# Antibody Fv designs against ubiquitin-related modifier 1 homolog

Target, ubiquitin-related modifier 1 homolog from Caenorhabditis elegans: MSTIPVTIDFSGGAEFLVKAKAQKVQIPADSTLRDVLKFVRDNLVTDVHRINMLLNDDASEVAHGVITLINDTDTGLLLEYDTVIEAGDTITFVSTLHGG

Starting Fv, with heavy (H:) and light (L:) chains each numbered sequentially: VH: EVQLVESGGGLVQPGGSLRLSCAASGFTFSDSFMNWVRQAPGKGLEWVGEILDKENDYTTHYAESVKGRFTISRDDSKNSLYLQMNSLKTEDTAVYYCARFDNPGVYSPNESDRLSPWGQGTTVTVSS VL: DIVMTQTPLSLSVTPGQPASISCKSSQSLGKNGPNTNLNWVLQKPGQSPQRLIYEASKRDSGVPDRFSGSGSGTDFTLKISRVEAEDVGVYYCMQTFADTTFGQGTKLEIK

The two are predicted to dock like this:
């Protein structure tokens, strides 16, 4: 299976759900953002009791108040969850609810 | 080659303080999550804590048994890891190891990111 | 904290016979890929710990092929196909998915 290097970042409170706020990982080539959500659920979230602060029940979408960025671009300006991830991309999960 | 060397262990009274050092060589220390692990006499391994890399703001995590008393720090320019131990208790008596573990979420075919060295340990004895 | 439970805690094995050690975690250590954050560590008598297995099933460099790891999610196994005298020591499973925790250790002896 071919893989690509990416960085996955967490901020705005989302970083408390994972071991490290910036993680360099290898994901399958041709992954979409939706595939990244499932990767995050299965491999990066350590606080299983609070996972719904970041992702919906089946990790098909982010939770209310969470924004996704790819290379600092809001994915709403791209293909949203169908956006294909490329090698070297930085994917950021930002919680915007009640930020300090 | 790849090496971690702890130092600074010794005999100290309860309530005292001690600072351990760990010198690293042969791998990229600055990209590593570094750990302290201890082993009380005749007992198993117990994780003490970790310090992440610069990209993760050098965030530290501690076992509950040492939180508030122990502080982990690092100096990437010296390839060095430190453990400051305050308010020592007799149950802190152990051999202390520094170690590199794989970063969470890493999936890489490249061998250079797979090194997991442990030091030889330094002994801390807390006794009146 | 993720609790790691090893069984058995002690093994006495005739040389040349197989050995098997179980490790169960209180929480999944990752799934849907090779990112299983489960390691096996050996501490030989008088020595510091050394890693044998990473990613649940991958042998470190220099580890004999009689050692094999398997499992995923919460259930993991270390097997030694034919125990040799040099294999004596205490075997720990260790997770690095969250704050690192170790199993209780399994002491392997030659009978």
């Amino acid at each position: 299976m071919s893989t690509i290097p990416v960085t996955i970042d967490f901020s705005g409170g989302a970083e408390f759900l994972v071991k490290a706020k910036a993680q360099k990982v290898q994901i399958p080539a041709d992954s979409t953002l939706r595939d990244v959500l499932k990767f995050v659920r299965d491999n990066l979230v350590t606080d299983v009791h609070r996972i719904n602060m970041l992702l919906n029940d089946d990790a098909s979408e982010v939770a209310h108040g969470v924004i996704t960025l790819i290379n600092d671009t809001d994915t709403g300006l791209l293909l949203e969850y169908d956006t294909v991830i490329e090698a070297g991309d930085t994917i950021t999960f930002v919680s915007t609810l009640h930020g300090g | 080659e790849v090496q971690l060397v702890e130092s600074g262990g010794g005999l100290v009274q309860p309530g005292g303080s001690l600072r351990l050092s760990c010198a690293a060589s042969g791998f990229t220390f600055s990209d590593s999550f570094m750990n302290w692990v201890r082993q009380a006499p005749g007992k198993g391994l117990e994780w003490v804590g970790e310090i992440l890399d610069k990209e993760n703001d050098y965030t530290t995590h501690y076992a509950e048994s040492v939180k508030g008393r122990f502080t982990i720090s690092r100096d990437d320019s010296k390839n060095s890891l430190y453990l400051q131990m305050n308010s020592l208790k007799t149950e802190d008596t152990a051999v202390y190891y520094c170690a590199r573990f794989d970063n969470p979420g890493v999936y890489s075919p490249n061998e250079s990111d797979r090194l997991s060295p442990w030091g030889q340990g330094t002994t801390v004895t807390v006794s009146s | 904290d993720i609790v790691m439970t090893q069984t058995p805690l002690s093994l006495s094995v005739t040389p040349g016979q197989p050995a098997s050690i179980s490790c169960k975690s209180s929480q999944s250590l990752g799934k849907n890929g090779p990112n299983t954050n489960l390691n096996w560590v050996l501490q030989k008598p008088g020595q510091s710990p050394q890693r044998l297995i990473y990613e649940a099933s991958k042998r470190d460099s220099g580890v004999p092929d009689r050692f094999s790891g398997s499992g995923s999610g919460t259930d993991f196994t270390l097997k030694i196909s034919r125990v040799e005298a040099e294999d004596v020591g205490v075997y720990y499973c260790m997770q690095t998915f969250a704050d690192t925790t170790f199993g209780q250790g399994t002491k392997l002896e030659i009978k």

All structures and outcomes here were predicted computationally, and none was tested by experiment.

## CDR-H3 and the light-chain loops

The first mutant changed H:tyrosine 107 to proline, H:serine 108 to glycine and H:asparagine 110 to aspartate. Predicted binding was essentially unchanged, so the starting Fv remained the working design. H:Tyr107 had rested against target Gln26, whereas the proline only grazed Lys24 and Gln26. H:Gly108 hardly reached the target, and H:Asp110 made no lasting contact. New light-chain contacts with target Asp42 and Asn43 may have offset the lost packing.

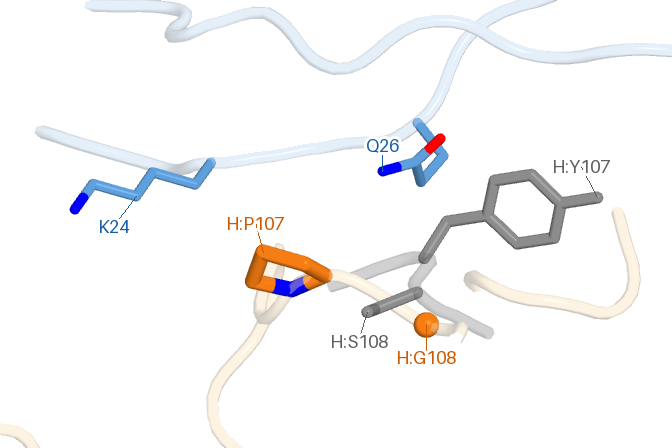
H:tyrosine 107 to proline and H:serine 108 to glycine near Lys24 and Gln26, with the old binder overlaid on the new pose, old side chains gray, new ones orange and target residues blue. Here and below, any dashes link polar atoms that lie close in one sampled model; the text follows the consensus of the predictions, so the two can differ.

Changing L:alanine 98 to lysine left the design slightly behind in the prediction. Both residues lay against target Thr46, but the backbone hydrogen bond from position 98 to target Lys19 disappeared. An added positive charge may have been unwelcome so near that lysine.

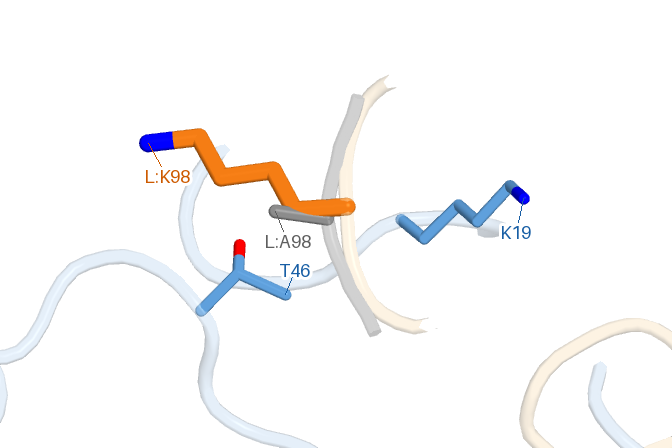
L:alanine 98 to lysine, with target Lys19 and Thr46.

The next mutant combined H:tyrosine 107 to leucine, L:asparagine 35 to threonine and L:alanine 98 to valine, and was predicted to bind worse. The binder shifted, with H:Leu107 meeting target Pro28 and Phe39 instead of Gln26, and L:Thr35 hydrogen bonding to Asn43. L:Val98 lacked the backbone bond to target Lys19, and L:Gln27 lost its bond to the Thr46 backbone. The new contacts apparently did not replace the old ones.

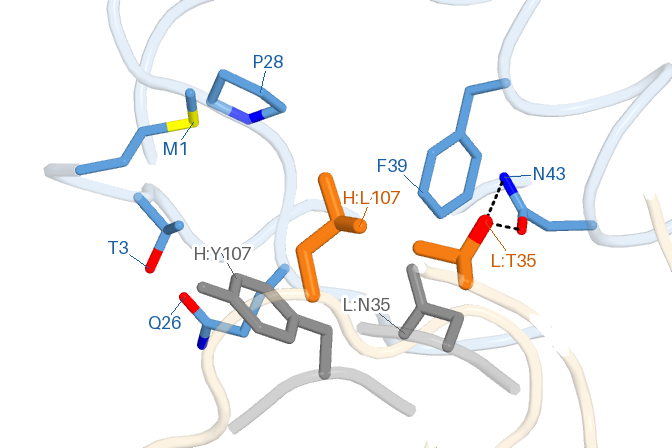
H:tyrosine 107 to leucine and L:asparagine 35 to threonine, with target Gln26, Pro28, Phe39 and Asn43.

H:valine 106 to aspartate, H:tyrosine 107 to phenylalanine and L:asparagine 35 to phenylalanine together came out about level with the working design. L:Asn35 had only brushed target Phe39, while the new ring packed against both Phe39 and Gln26. H:Phe107 moved to target Pro5, and H:Asp106 scarcely met Lys24. H:Pro104 and L:Ala98 lost contacts with target Lys19, perhaps cancelling any gain from the ring.

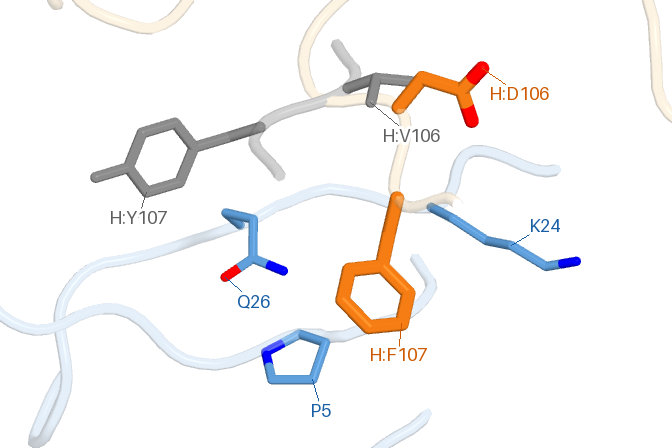
H:tyrosine 107 to phenylalanine and H:valine 106 to aspartate near target Pro5, Lys24 and Gln26, with the old binder overlaid on the new pose.

With H:serine 108 to glutamine, L:glutamine 27 to leucine and L:asparagine 35 to threonine, predicted binding stayed much the same. L:Leu27 exchanged a hydrogen bond to the target's Thr46 backbone for nonpolar contact with Val48. H:Gln108 and L:Thr35 made little or no contact, although H:Tyr107 gained packing and a backbone bond at target Lys24, which may have helped balance the exchange.

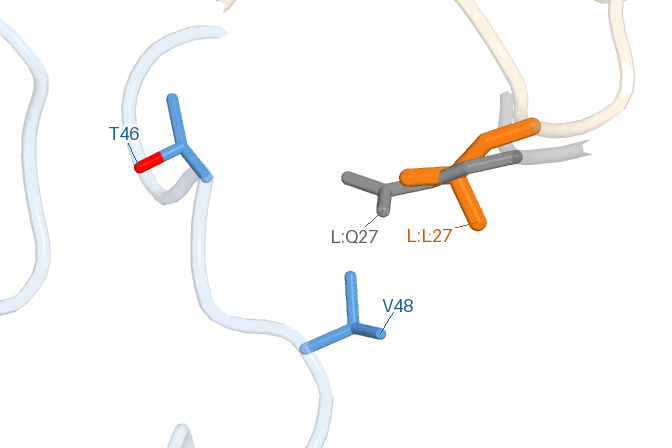
L:glutamine 27 to leucine, with target Thr46 and Val48.

## CDR-H2 and the loops facing the target helix

A mutant carrying H:glutamate 55 to aspartate, H:valine 106 to aspartate and L:asparagine 32 to phenylalanine was neither superior nor inferior by the score. The shorter H:Asp55 gave up the salt bridge to target Lys24, but also escaped the nearby like charge of Asp9. H:Asp106 remained peripheral. L:Phe32 traded a hydrogen bond to target Asp42 for packing against Phe39 and a backbone bond to Asn43.

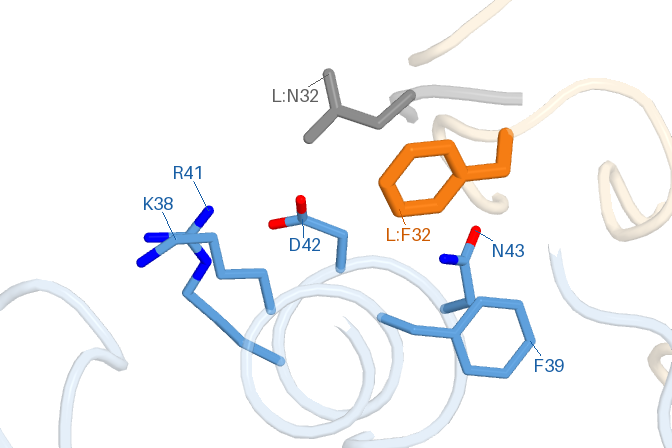
L:asparagine 32 to phenylalanine, with target Phe39, Asp42 and Asn43.

Editing L:asparagine 32 to glutamate, L:asparagine 35 to isoleucine and L:threonine 100 to glutamine reduced predicted binding. L:Glu32 formed salt bridges with target Lys38 and Arg41, but L:Ile35 found no stable partner and L:Gln100 only skimmed Lys19. The pose moved, separating H:Tyr107 from target Gln26 and breaking the bond from L:Gln27 to Thr46. The charge pairs may have come at the expense of the wider fit.

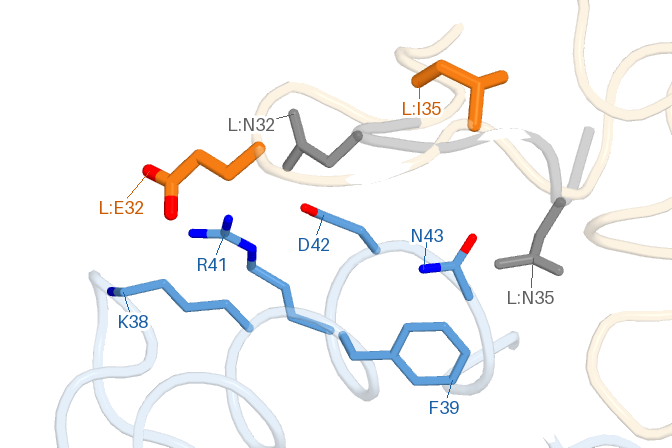
L:asparagine 32 to glutamate and L:asparagine 35 to isoleucine, with target Lys38, Phe39, Arg41 and Asp42.

The combination of H:aspartate 57 to tyrosine, L:phenylalanine 97 to leucine and L:threonine 100 to glutamate came out behind in the prediction. H:Tyr57 touched target Lys21 but could not keep the aspartate's salt bridge. L:Phe97 had covered target Asn43, Val45 and Thr46, whereas leucine met Leu44 and Thr46. Either change could have outweighed the new salt bridge between L:Glu100 and target Lys19.

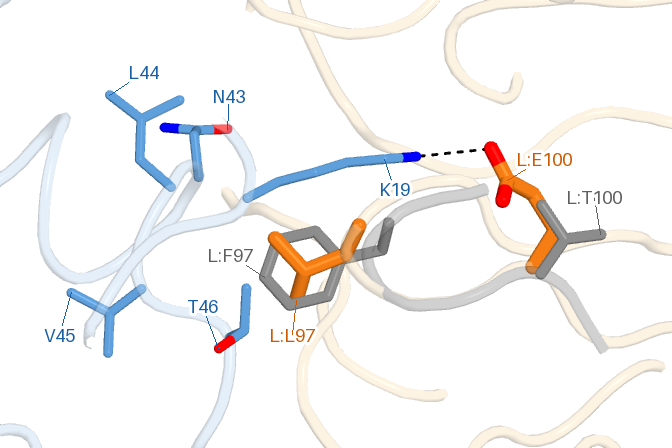
L:phenylalanine 97 to leucine and L:threonine 100 to glutamate, with target Lys19 and Asn43 through Thr46.

Next came H:phenylalanine 33 to tyrosine, H:leucine 52 to glutamine and L:asparagine 35 to tyrosine. This mutant was predicted to bind better and became the working design. Where asparagine had hardly made contact, L:Tyr35 spanned the target's strand and helix, packing against Val25, Gln26, Phe39 and Asn43 and hydrogen bonding to the Gln26 backbone. A ring tipped with a hydroxyl suits such a mix of nonpolar surface and exposed backbone. H:Gln52 replaced packing at target Ala20 with a bond to the Lys19 backbone, while H:Tyr33 stayed against Ala20. This mutant alone could not apportion the gain among the edits.

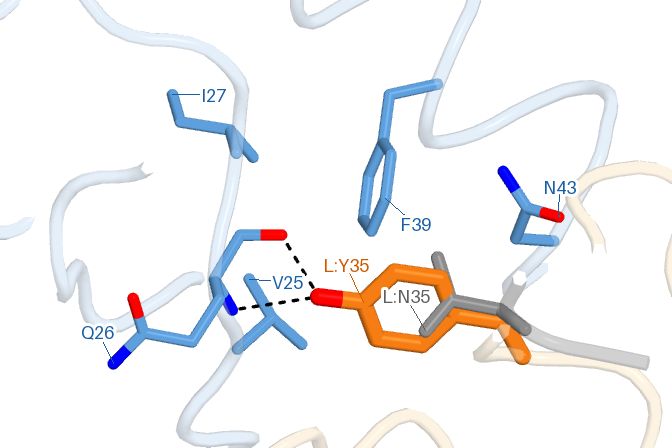
L:asparagine 35 to tyrosine, with target Val25, Gln26, Phe39 and Asn43.

## CDR-L1 along the helix and adjoining loop

On that background, L:glutamine 27 to tyrosine was inferior by the score. The ring lay against target Thr46 and Val48, and its hydrogen bond went to the backbone of Val45 instead of Thr46. L:Lys31 also lost its backbone bond to target Asn43, suggesting that the bulkier residue altered how the loop sat.

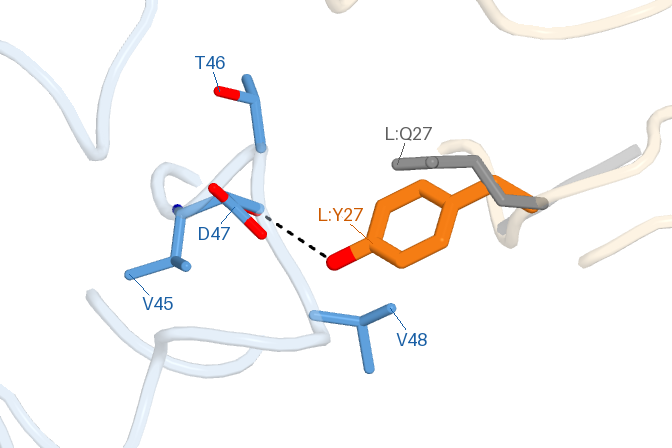
L:glutamine 27 to tyrosine, with target Val45 through Val48.

Changing L:asparagine 32 to aspartate slightly improved predicted binding, and the edit was carried forward. The residue kept its packing and backbone bond with target Asn43 and added a side-chain hydrogen bond to it. Aspartate is nearly the same size as asparagine and readily accepts a bond from an amide, which plausibly explains the small gain.

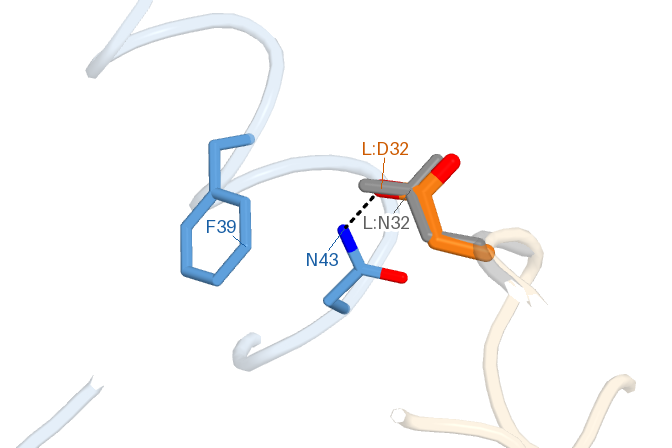
L:asparagine 32 to aspartate, with target Phe39 and Asn43.

## Heavy-chain loops along the target strand

Predicted binding was next examined for H:aspartate 57 to glutamate, H:tyrosine 107 to threonine and L:alanine 98 to arginine, and it was reduced. H:Thr107 lay along target Lys24, Val25 and Gln26, but H:Glu57 lost the salt bridge to Lys21 despite keeping the charge. L:Arg98 bonded to the target's Thr46 backbone, while Lys19 lost both its bond to position 98 and its salt bridge to H:Glu50. Poorer pairing of these target lysines was a likely cost.

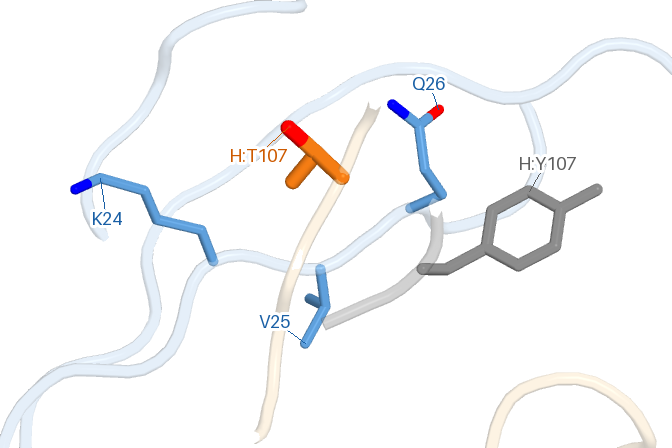
H:tyrosine 107 to threonine near target Lys24, Val25 and Gln26, with the old binder overlaid on the new pose.

The single edit H:glycine 105 to arginine made no appreciable difference to the prediction. Glycine had made only glancing contact, whereas arginine packed against target Gln23 and Leu44, hydrogen bonded to Gln23 and paired backbones with Lys24. Meanwhile H:Pro104 and L:Ala98 lost contacts with target Lys19, so gains and losses may have cancelled. The edit was not kept.

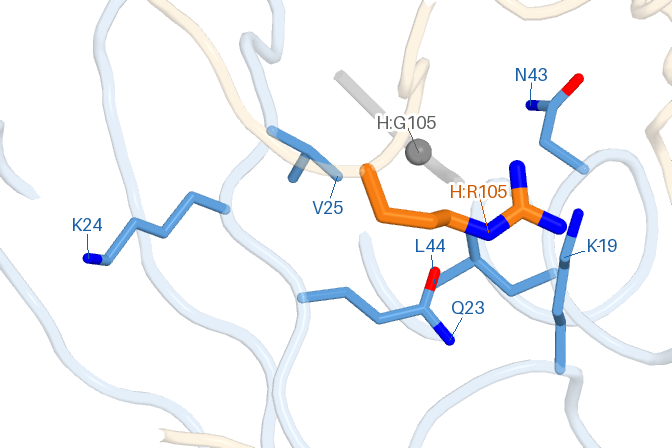
H:glycine 105 to arginine, with target Lys19, Gln23, Lys24 and Leu44.

A mutant with H:glutamate 55 to lysine, H:glycine 105 to aspartate and L:phenylalanine 97 to threonine was predicted to bind far worse. Reversing the charge at H:55 removed its salt bridge to target Lys24, though H:Asp105 formed one instead. The small L:Thr97 lost the ring's packing across target Asn43, Val45 and Thr46, and CDR-L1 lost bonds to the Asp42 and Thr46 backbones. Removal of the ring was a plausible cause, but it was not tested alone.

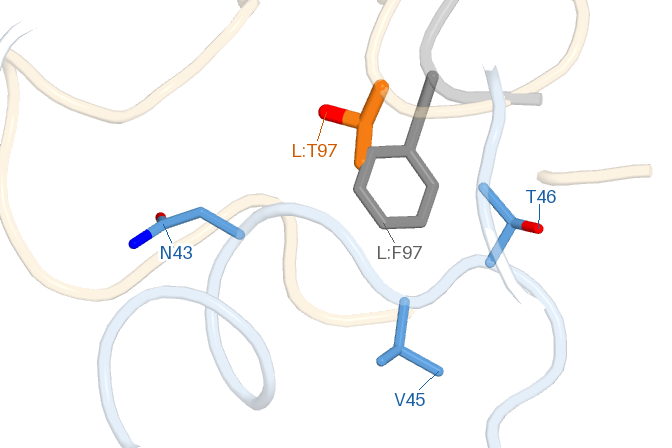
L:phenylalanine 97 to threonine, with target Asn43, Val45 and Thr46.

## CDR-L1 and positions outside the contact surface

Reverting L:tyrosine 35 to asparagine put the mutant behind the working design in the prediction. Asparagine still touched target Phe39 and Asn43, but lost the packing against Val25 and the bond to the Gln26 backbone. L:Asp32 also lost its side-chain bond to Asn43. This reversal isolated position 35 and supported a contribution from the tyrosine itself, probably through its reach from helix to strand.

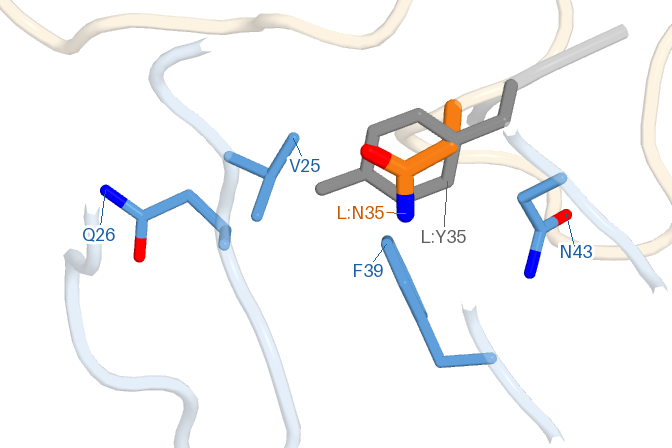
L:tyrosine 35 to asparagine, with target Val25, Gln26, Phe39 and Asn43.

Together, H:asparagine 110 to aspartate, L:asparagine 37 to glycine and L:aspartate 99 to asparagine improved predicted binding, and all were kept. None of these positions held a stable target contact before or after. H:Tyr33 gained packing against target Lys19, but that had also appeared in mutants that did not improve, so the contacts did not explain the result. An indirect effect on loop shape was possible.

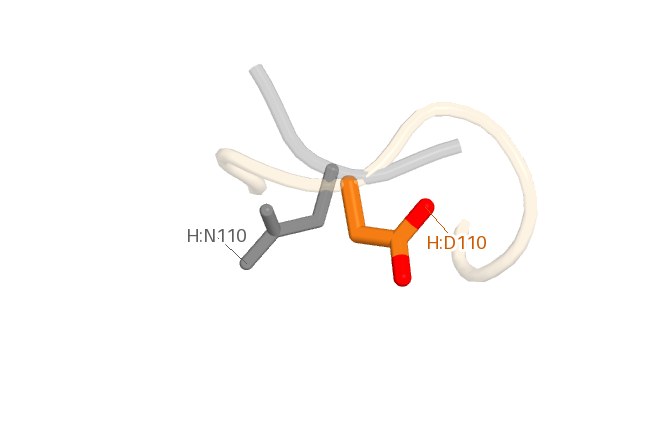
H:asparagine 110 to aspartate, with no target residue near enough to be drawn.

## The whole interface

That mutant was the best design overall, with a confidently modelled interface, and was predicted to bind far better than the start. It carried H:Tyr33, H:Gln52, H:Asp110, L:Asp32, L:Tyr35, L:Gly37 and L:Asn99.

Final design: VH: EVQLVESGGGLVQPGGSLRLSCAASGFTFSDSYMNWVRQAPGKGLEWVGEIQDKENDYTTHYAESVKGRFTISRDDSKNSLYLQMNSLKTEDTAVYYCARFDNPGVYSPDESDRLSPWGQGTTVTVSS VL: DIVMTQTPLSLSVTPGQPASISCKSSQSLGKDGPYTGLNWVLQKPGQSPQRLIYEASKRDSGVPDRFSGSGSGTDFTLKISRVEAEDVGVYYCMQTFANTTFGQGTKLEIK

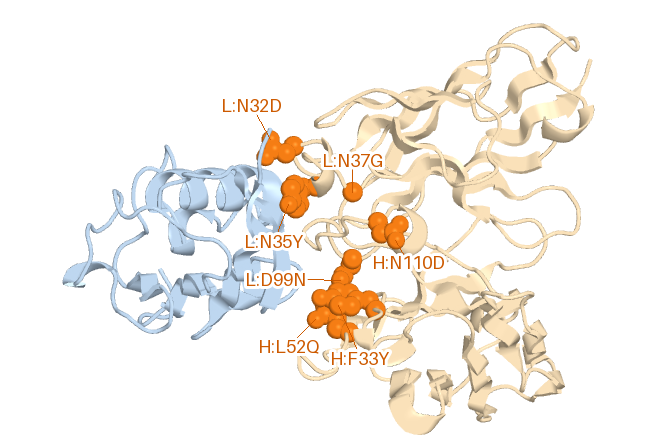
The final complex, with the target pale blue, the binder pale orange and side chains that differ from the start as orange spheres.

Around the target helix, the predictions favored tyrosine at L:35, spanning Phe39 and Val25 while bonding to the Gln26 backbone, and more mildly aspartate at L:32 beside Asn43. Single edits supported both. They also appeared to favor phenylalanine at L:97 over target Asn43, Val45 and Thr46, although its replacements always came with other edits.

Around the target's lysines, the favored design paired H:Glu50 with Lys19, H:Asp57 with Lys21 and H:Glu55 with Lys24, though one mutant lost the last pair at no net cost. Target Lys19 also met the ring of H:Tyr33, the amide of H:Gln52 and the backbones of L:Thr96 and L:Ala98. CDR-H3 tolerated several substitutions, but extra contacts there brought no clear gain.

The predictions argued against tyrosine at L:27 and lysine at L:98 and, less certainly, against other large residues at L:98, smaller ones at L:97 or replacing H:Asp57. Both mutants that shifted the pose fell behind despite new salt bridges. Overall, the predictions favored keeping the pose, with aromatic rings at the helix and acidic or polar partners at the lysines.